# Reshaping a nanobody against PatD

The surface this nanobody covered was almost all helix, with nonpolar patches set among histidines, glutamines and charged side chains. It belongs to the heterocyst frequency control protein PatD from *Spirulina subsalsa*. All structures and binding effects here were computed, not measured.

Target: MSSSPYRDGSEQFLKALITLKESIELTDPDFKQVHLHYHQLQTIVQENLSLEKLEAENLAIAPRQQSLLTEIHRTLRLLQTDVLFLQASRQKATFSQRLVLCRQRIDQLQQFCQQFLNSSP

Starting nanobody: QVQLVESGGGSVQAGGSLRLSCAASGSTSSIDGMAWFRQAPGKGREGVAVIIGEAIYSDAVKGRFTISQDNAKNTLYLQMNSLKPEDTAMYYCAALEAIYYGGSTTGVLTIAYWGQGTQVTVSS

Backbone model:
């Protein structure tokens, strides 16, 4: 049976957020892998969680859902910057501070995506 | 290869202003974004501002610093106003390049090149 494209995409996005979160929490993160996991988030959003794609599939998108998609796209761009700042850190104290910010950004994305899922008809 | 050279550092009293410049040369067509980082004595390197189509700032400098590029995108600037002693650091320019995975047209930015830095000292 068909499942909604944005439900499947949202579930994929939530799983990919967990994968990214786990990769930055390793004792010595491999930033090639971190960047790959971030790229997976970009791909999922562009292919499944964009207003352009949802309108092309004739899905009715309420104003609240449009706002949540906007927040997801904006917050994902901010996360790219947080990851860059995390990668540039050289001391454990600075790295730990940047890691907290990255986790907070990932948590924001999880919340926006869950709210998007909950607001679907 | 890309070479980045910072200039404009110096000493200033608290409340003052400085304008940093970063000249990029070499294979600059590969640059997809640029950023300023800083490192204070005894501390780790931290992000200050990134320009990747839009400007994004750390909370420590938001409202006081402005990142910009000229039209040729070979020179990056950082206008620093309302300087505080806490802004004392070596400031580094960084160039970002996109990495593409598979056949994707969307890249992930990574830091590809660093400048050697310019010192900013803010006295009380």

Numbering runs sequentially along each chain, not by an antibody scheme. Each design was made from, and compared with, the best so far: the working design.

## I56T, Y101F, S104I and G107I

Tested for binding, these swaps gave a large predicted loss. CDR2's Ile56 had packed against target Leu78 and Thr81. In CDR3, Tyr101 had touched target Leu36 and His39, Ser104 had hydrogen-bonded to His39, and Gly107's backbone to Gln42. No reliable pose emerged, and no single swap could be blamed.

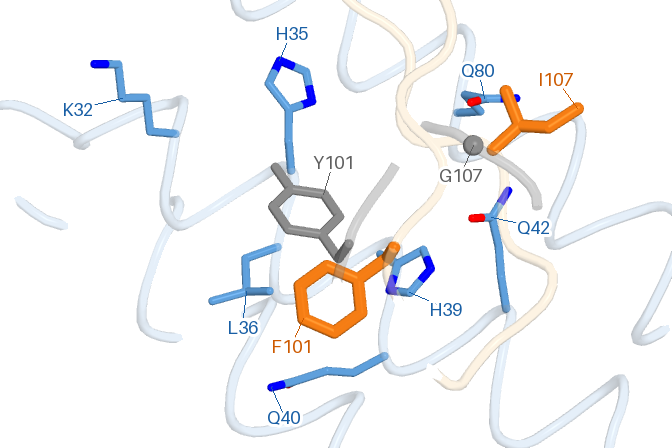
Y101F and G107I laid onto the earlier pose near target His39 and Gln42, with old side chains gray, new ones orange and target residues blue. Here and below, any dashes link polar atoms that lie close in one sampled model; the text counts only contacts that most of the models share.

## L96W, S104T, T106S and L109I

The model's verdict on these CDR3 swaps was badly impaired binding. Leu96 had grazed target Leu84, Ser104 and Thr106 had hydrogen-bonded to target His39, and Leu109 had held target Gln80. Tryptophan adds considerable bulk, but with the complex uncertain, the cause stayed open.

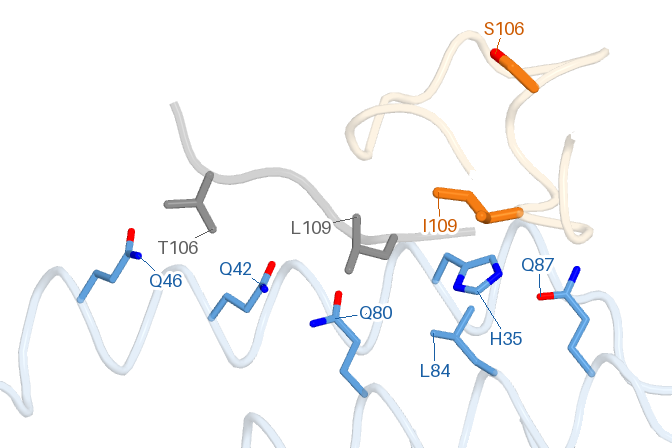
L109I and T106S laid onto the earlier pose near target Gln42, Gln46 and Gln80.

## S58D

Against the working design, S58D was probably a far stronger binder. Ser58 in CDR2 had no steady partner, whereas aspartate formed a salt bridge with target Arg98. The backbone of binder Gly47 also gained a hydrogen bond to that arginine. Pairing opposite charges likely explains the gain, and S58D was carried forward.

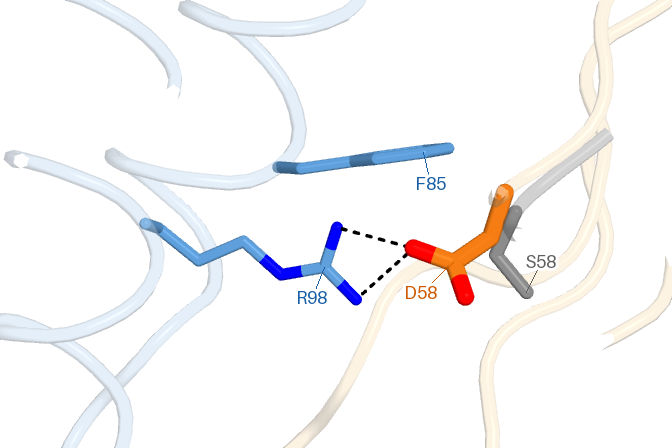
S58D with target Phe85 and Arg98.

## V50L, D58N, Y101F and T106G

Predicted binding after these swaps was much worse. CDR2's Val50 had packed on target Thr81 and Phe85, Tyr101 on the target's histidines, and Thr106 on target Gln42. Asparagine at 58 lacks the charge for a salt bridge, a plausible contributor, though the model offered no trustworthy pose to check.

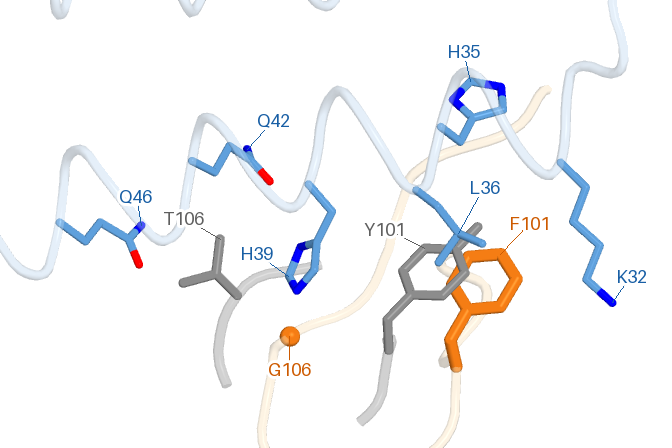
Y101F and T106G near target His35, His39 and Gln42.

## L96A

Let's talk about L96A, which sharply hurt predicted binding. Leu96 had only brushed target Leu84, yet shrinking it left the nanobody without a dependable placement. So light a contact hardly explains that; perhaps the leucine supported CDR3's shape.

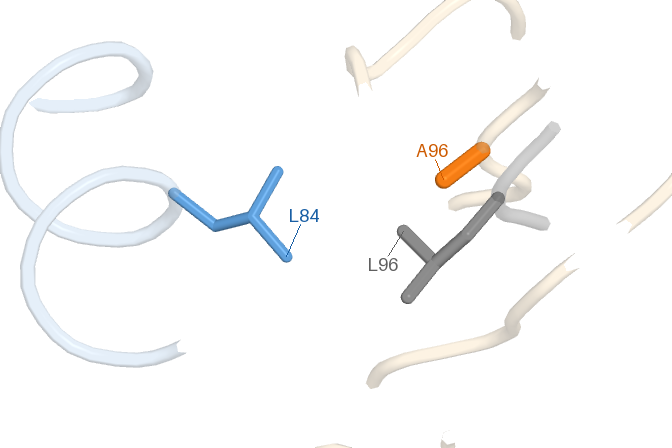
L96A beside target Leu84.

## Y101S, T106V, L109Y and T110D

In predicted binding, this set was a big step backward. Valine removed the hydroxyl from Thr106, which had hydrogen-bonded to target Gln46, and aspartate put a charge where Thr110 had packed on target His35. Tyr101 and Leu109 had also touched the target. The pose was too uncertain to separate these effects.

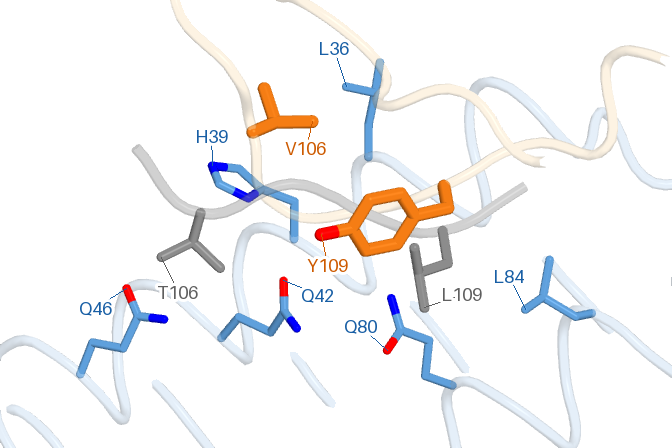
L109Y and T106V near target Gln42, Gln46 and Gln80.

## V50L and L109R

The binding prediction for this pair was a heavy loss. Leucine lengthened the side chain facing target Thr81 and Phe85, while arginine brought charge to the contact with target Gln80. Either might have fitted poorly, and no convincing complex remained to inspect.

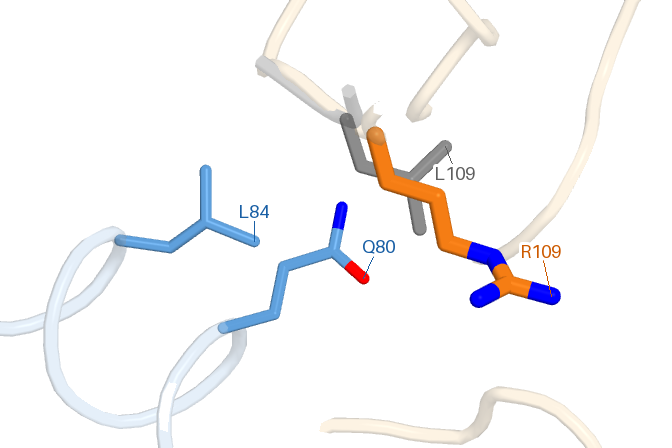
L109R near target Gln80 and Leu84.

## I111R

For I111R, the model reported severely weakened binding. CDR3's Ile111 had lightly touched target Leu84 and Ala88. The variant never settled into a clear pose, but a long, charged side chain plausibly suited those nonpolar neighbors poorly.

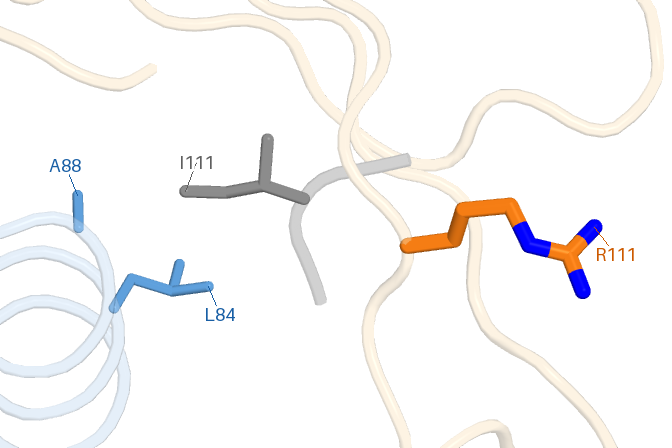
I111R laid onto the earlier pose beside target Leu84 and Ala88.

## V50I, E54W, T106N and L109Y

This variant was probably much the weaker binder. Tryptophan removed the charge with which CDR2's Glu54 had paired with target Arg77. The other swaps altered residues touching target Phe85, Gln46 and Gln80, respectively. Without a credible pose, their shares were unknown.

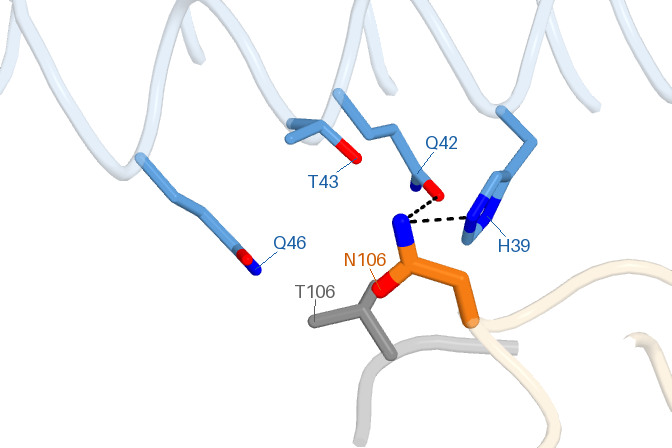
T106N near target His39, Gln42 and Gln46.

## E54G and T106S

Modelled binding after these swaps fell far below the working design's. Gly54 made no steady contact, so the salt bridge to target Arg77 was gone. Ser106 only skimmed target His39 and Gln46, where threonine had packed on Gln42 and hydrogen-bonded to Gln46. Both losses may have mattered.

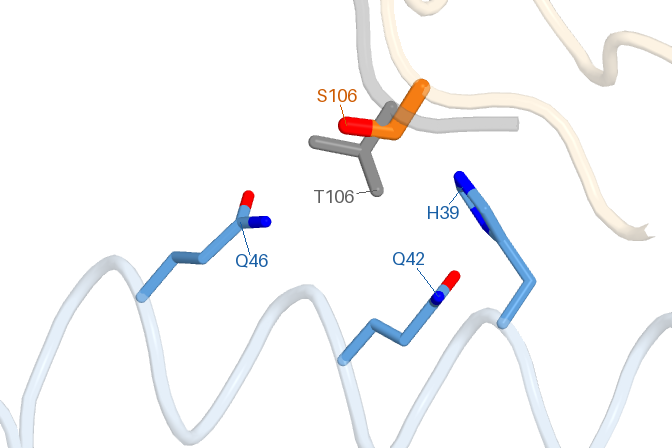
T106S with target His39, Gln42 and Gln46.

## D32N, E97R, Y101G and L109F

Consider D32N, E97R, Y101G and L109F, which together helped predicted binding. Binder positions 32 (CDR1) and 97 (CDR3) had no steady target contact before or after. Phe109 kept leucine's packing and backbone hydrogen bond with target Gln80.

Gly101 gave up tyrosine's contacts with target His35, Leu36 and His39, but its neighbors took over: Ile99 packed on His35, and Tyr100 on Leu36 and His39. Glycine's flexibility may have let the loop resettle, though no swap was tested alone. The hydrogen bonds from binder Gly47 and Thr106 were lost. All four swaps joined the working design.

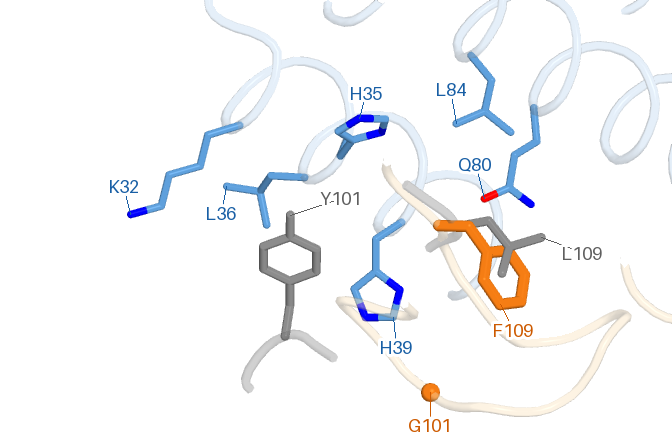
L109F and Y101G near target His35, Leu36, His39 and Gln80.

## T106R

In terms of predicted binding, T106R was neither a gain nor a loss. Packing on target Gln46 gave way to a backbone hydrogen bond with target Gln42, and binder Thr105 left target Arg77. The exchange apparently evened out, and threonine stayed.

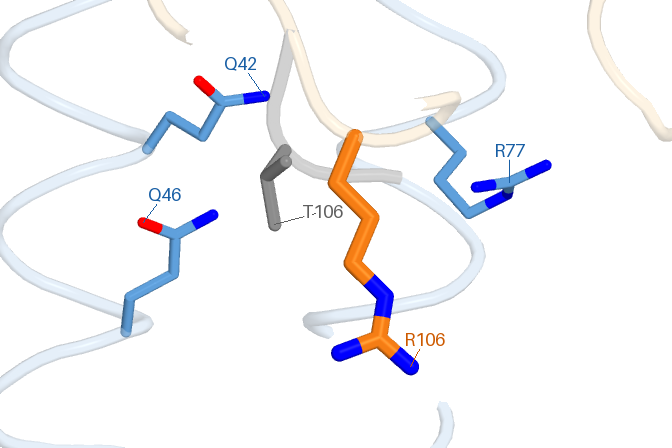
T106R with target Gln42, Gln46 and Arg77.

## G33N

For G33N, the predicted result was parity with the working design. Neither residue at this CDR1 position steadily touched the target. The backbone hydrogen bond to target Gln42 shifted from binder Gly107 to Thr106, while Val50 lost its packing on target Phe85 and Thr105 on target Arg77. The swap was not kept.

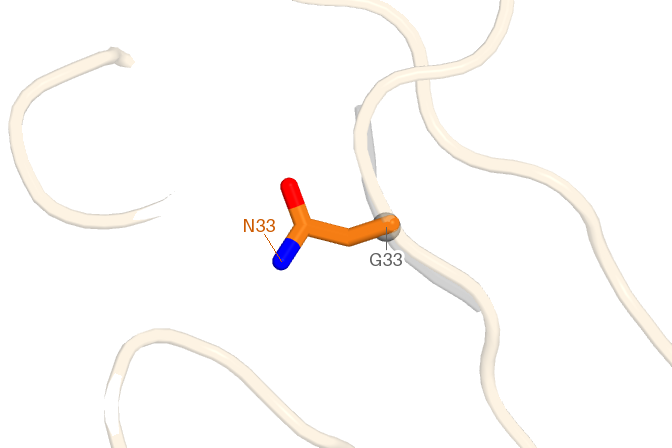
G33N, with no target residue close enough to draw.

## A98V and A112G

The model returned improved binding for this CDR3 pair. Neither position had a steady target contact before or after, so the effect was presumably indirect, through loop shape.

Binder Ile99 gained packing on target Lys32, Tyr100 hydrogen-bonded to that lysine's backbone, and framework Arg45 formed a backbone-to-backbone hydrogen bond with target Ser89. Binder Thr105 lost contact with target Arg77, and Gly107 lost a hydrogen bond to target Gln80. Both swaps were carried forward.

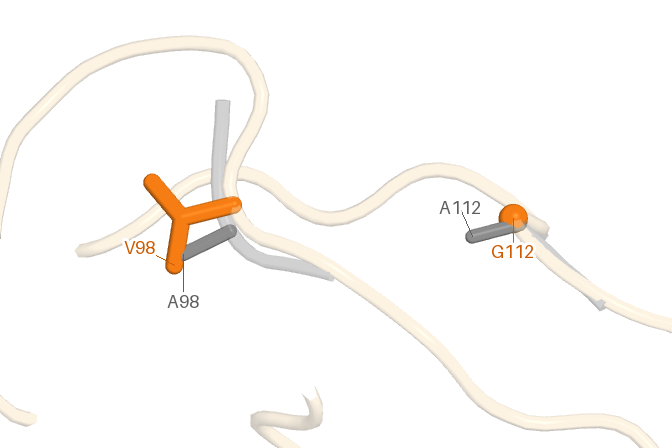
A98V and A112G, with no target residue close enough to draw.

## I56D, I99E, Y100F and G107V

Compared with the working design, this was probably a far weaker binder. Acids replaced Ile56, against target Leu78 and Thr81, and Ile99, against target Lys32 and His35. Phe100 lacked tyrosine's hydroxyl, and valine restricted the Gly107 backbone that had bonded to target Gln42. Burying charge may have been costly, but the pose was unresolved.

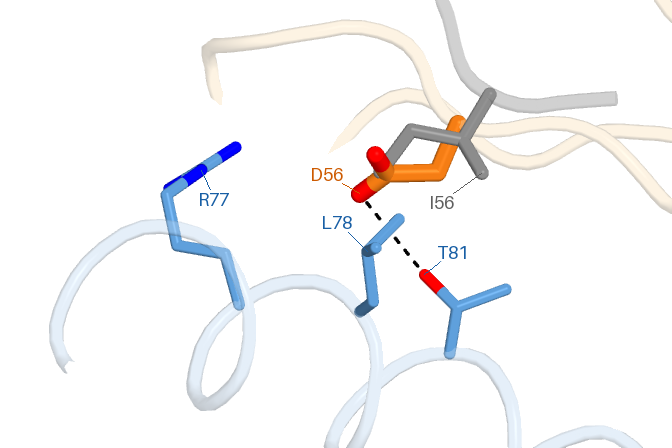
I56D near target Arg77, Leu78 and Thr81.

## I52F, D58S, Y100P and V108P

Binding after these swaps was expected to be much worse. CDR2's Ile52 had no steady contact, but D58S removed the partner of target Arg98, undoing an earlier gain. Prolines replaced Tyr100 and Val108, both packed on target His35 and His39, and may have distorted CDR3. No firm pose was found.

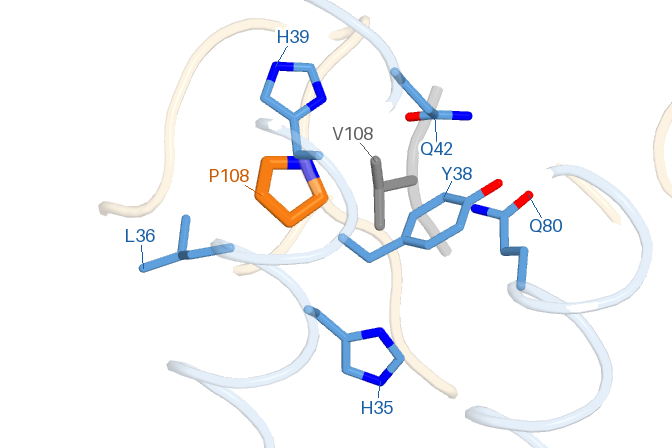
V108P near target His35, Tyr38 and His39.

## T106S, G107S, V108H and T110I

Take T106S, G107S, V108H and T110I, which greatly hurt predicted binding. Thr106 had made only faint contact, and Gly107 had bonded to target Gln42. Histidine was bulkier than Val108, nestled against target His35, Tyr38 and His39, and isoleucine lacked the hydroxyl of Thr110, which had bonded to target His35 and Gln87. The complex was too doubtful to single out a cause.

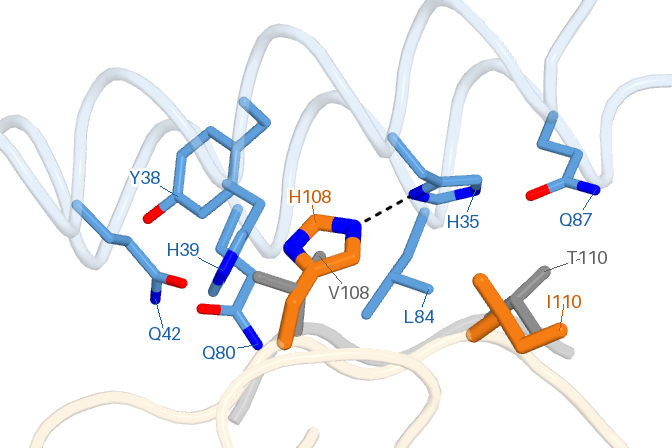
V108H and T110I near target His35, Tyr38, His39 and Gln87.

## What PatD wants from a binder

The best design carried D32N, S58D, E97R, A98V, Y101G, L109F and A112G. It was predicted to bind far better than the start, with a confidently modelled interface.

Final nanobody: QVQLVESGGGSVQAGGSLRLSCAASGSTSSINGMAWFRQAPGKGREGVAVIIGEAIYDDAVKGRFTISQDNAKNTLYLQMNSLKPEDTAMYYCAALRVIYGGGSTTGVFTIGYWGQGTQVTVSS

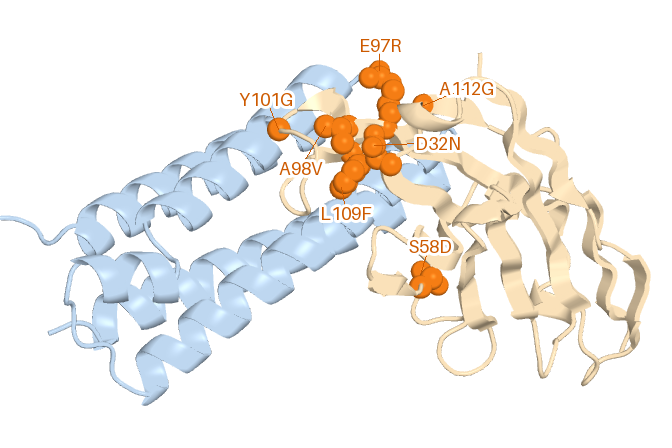
The final complex, with PatD pale blue, the nanobody pale orange and side chains that differ from the start as orange spheres.

The predictions favor acids facing the target's arginines: Asp58 for Arg98, the only gain traced to a single swap, and Glu54 for Arg77. They also favor nonpolar cover for target Leu78, Thr81, Leu84, Phe85 and Ala88, supplied by binder Phe37, Val50, Ile56, Leu96, Ile111 and Trp114.

Around target His35 and His39, the favored arrangement had binder Ile99, Tyr100 and Val108 packing and Thr110 hydrogen-bonding. Backbone hydrogen bonds from binder Gly44, Arg45, Gly107 and Phe109 completed the interface. Binder positions 33 and 106 each tolerated a very different residue, and Tyr101 was dispensable when its neighbors filled in.

The predictions argue against shrinking Leu96 or putting arginine at 111 and, less directly, against removing either acid. Most other losses came from combined swaps, so they warn against those combinations without condemning each member.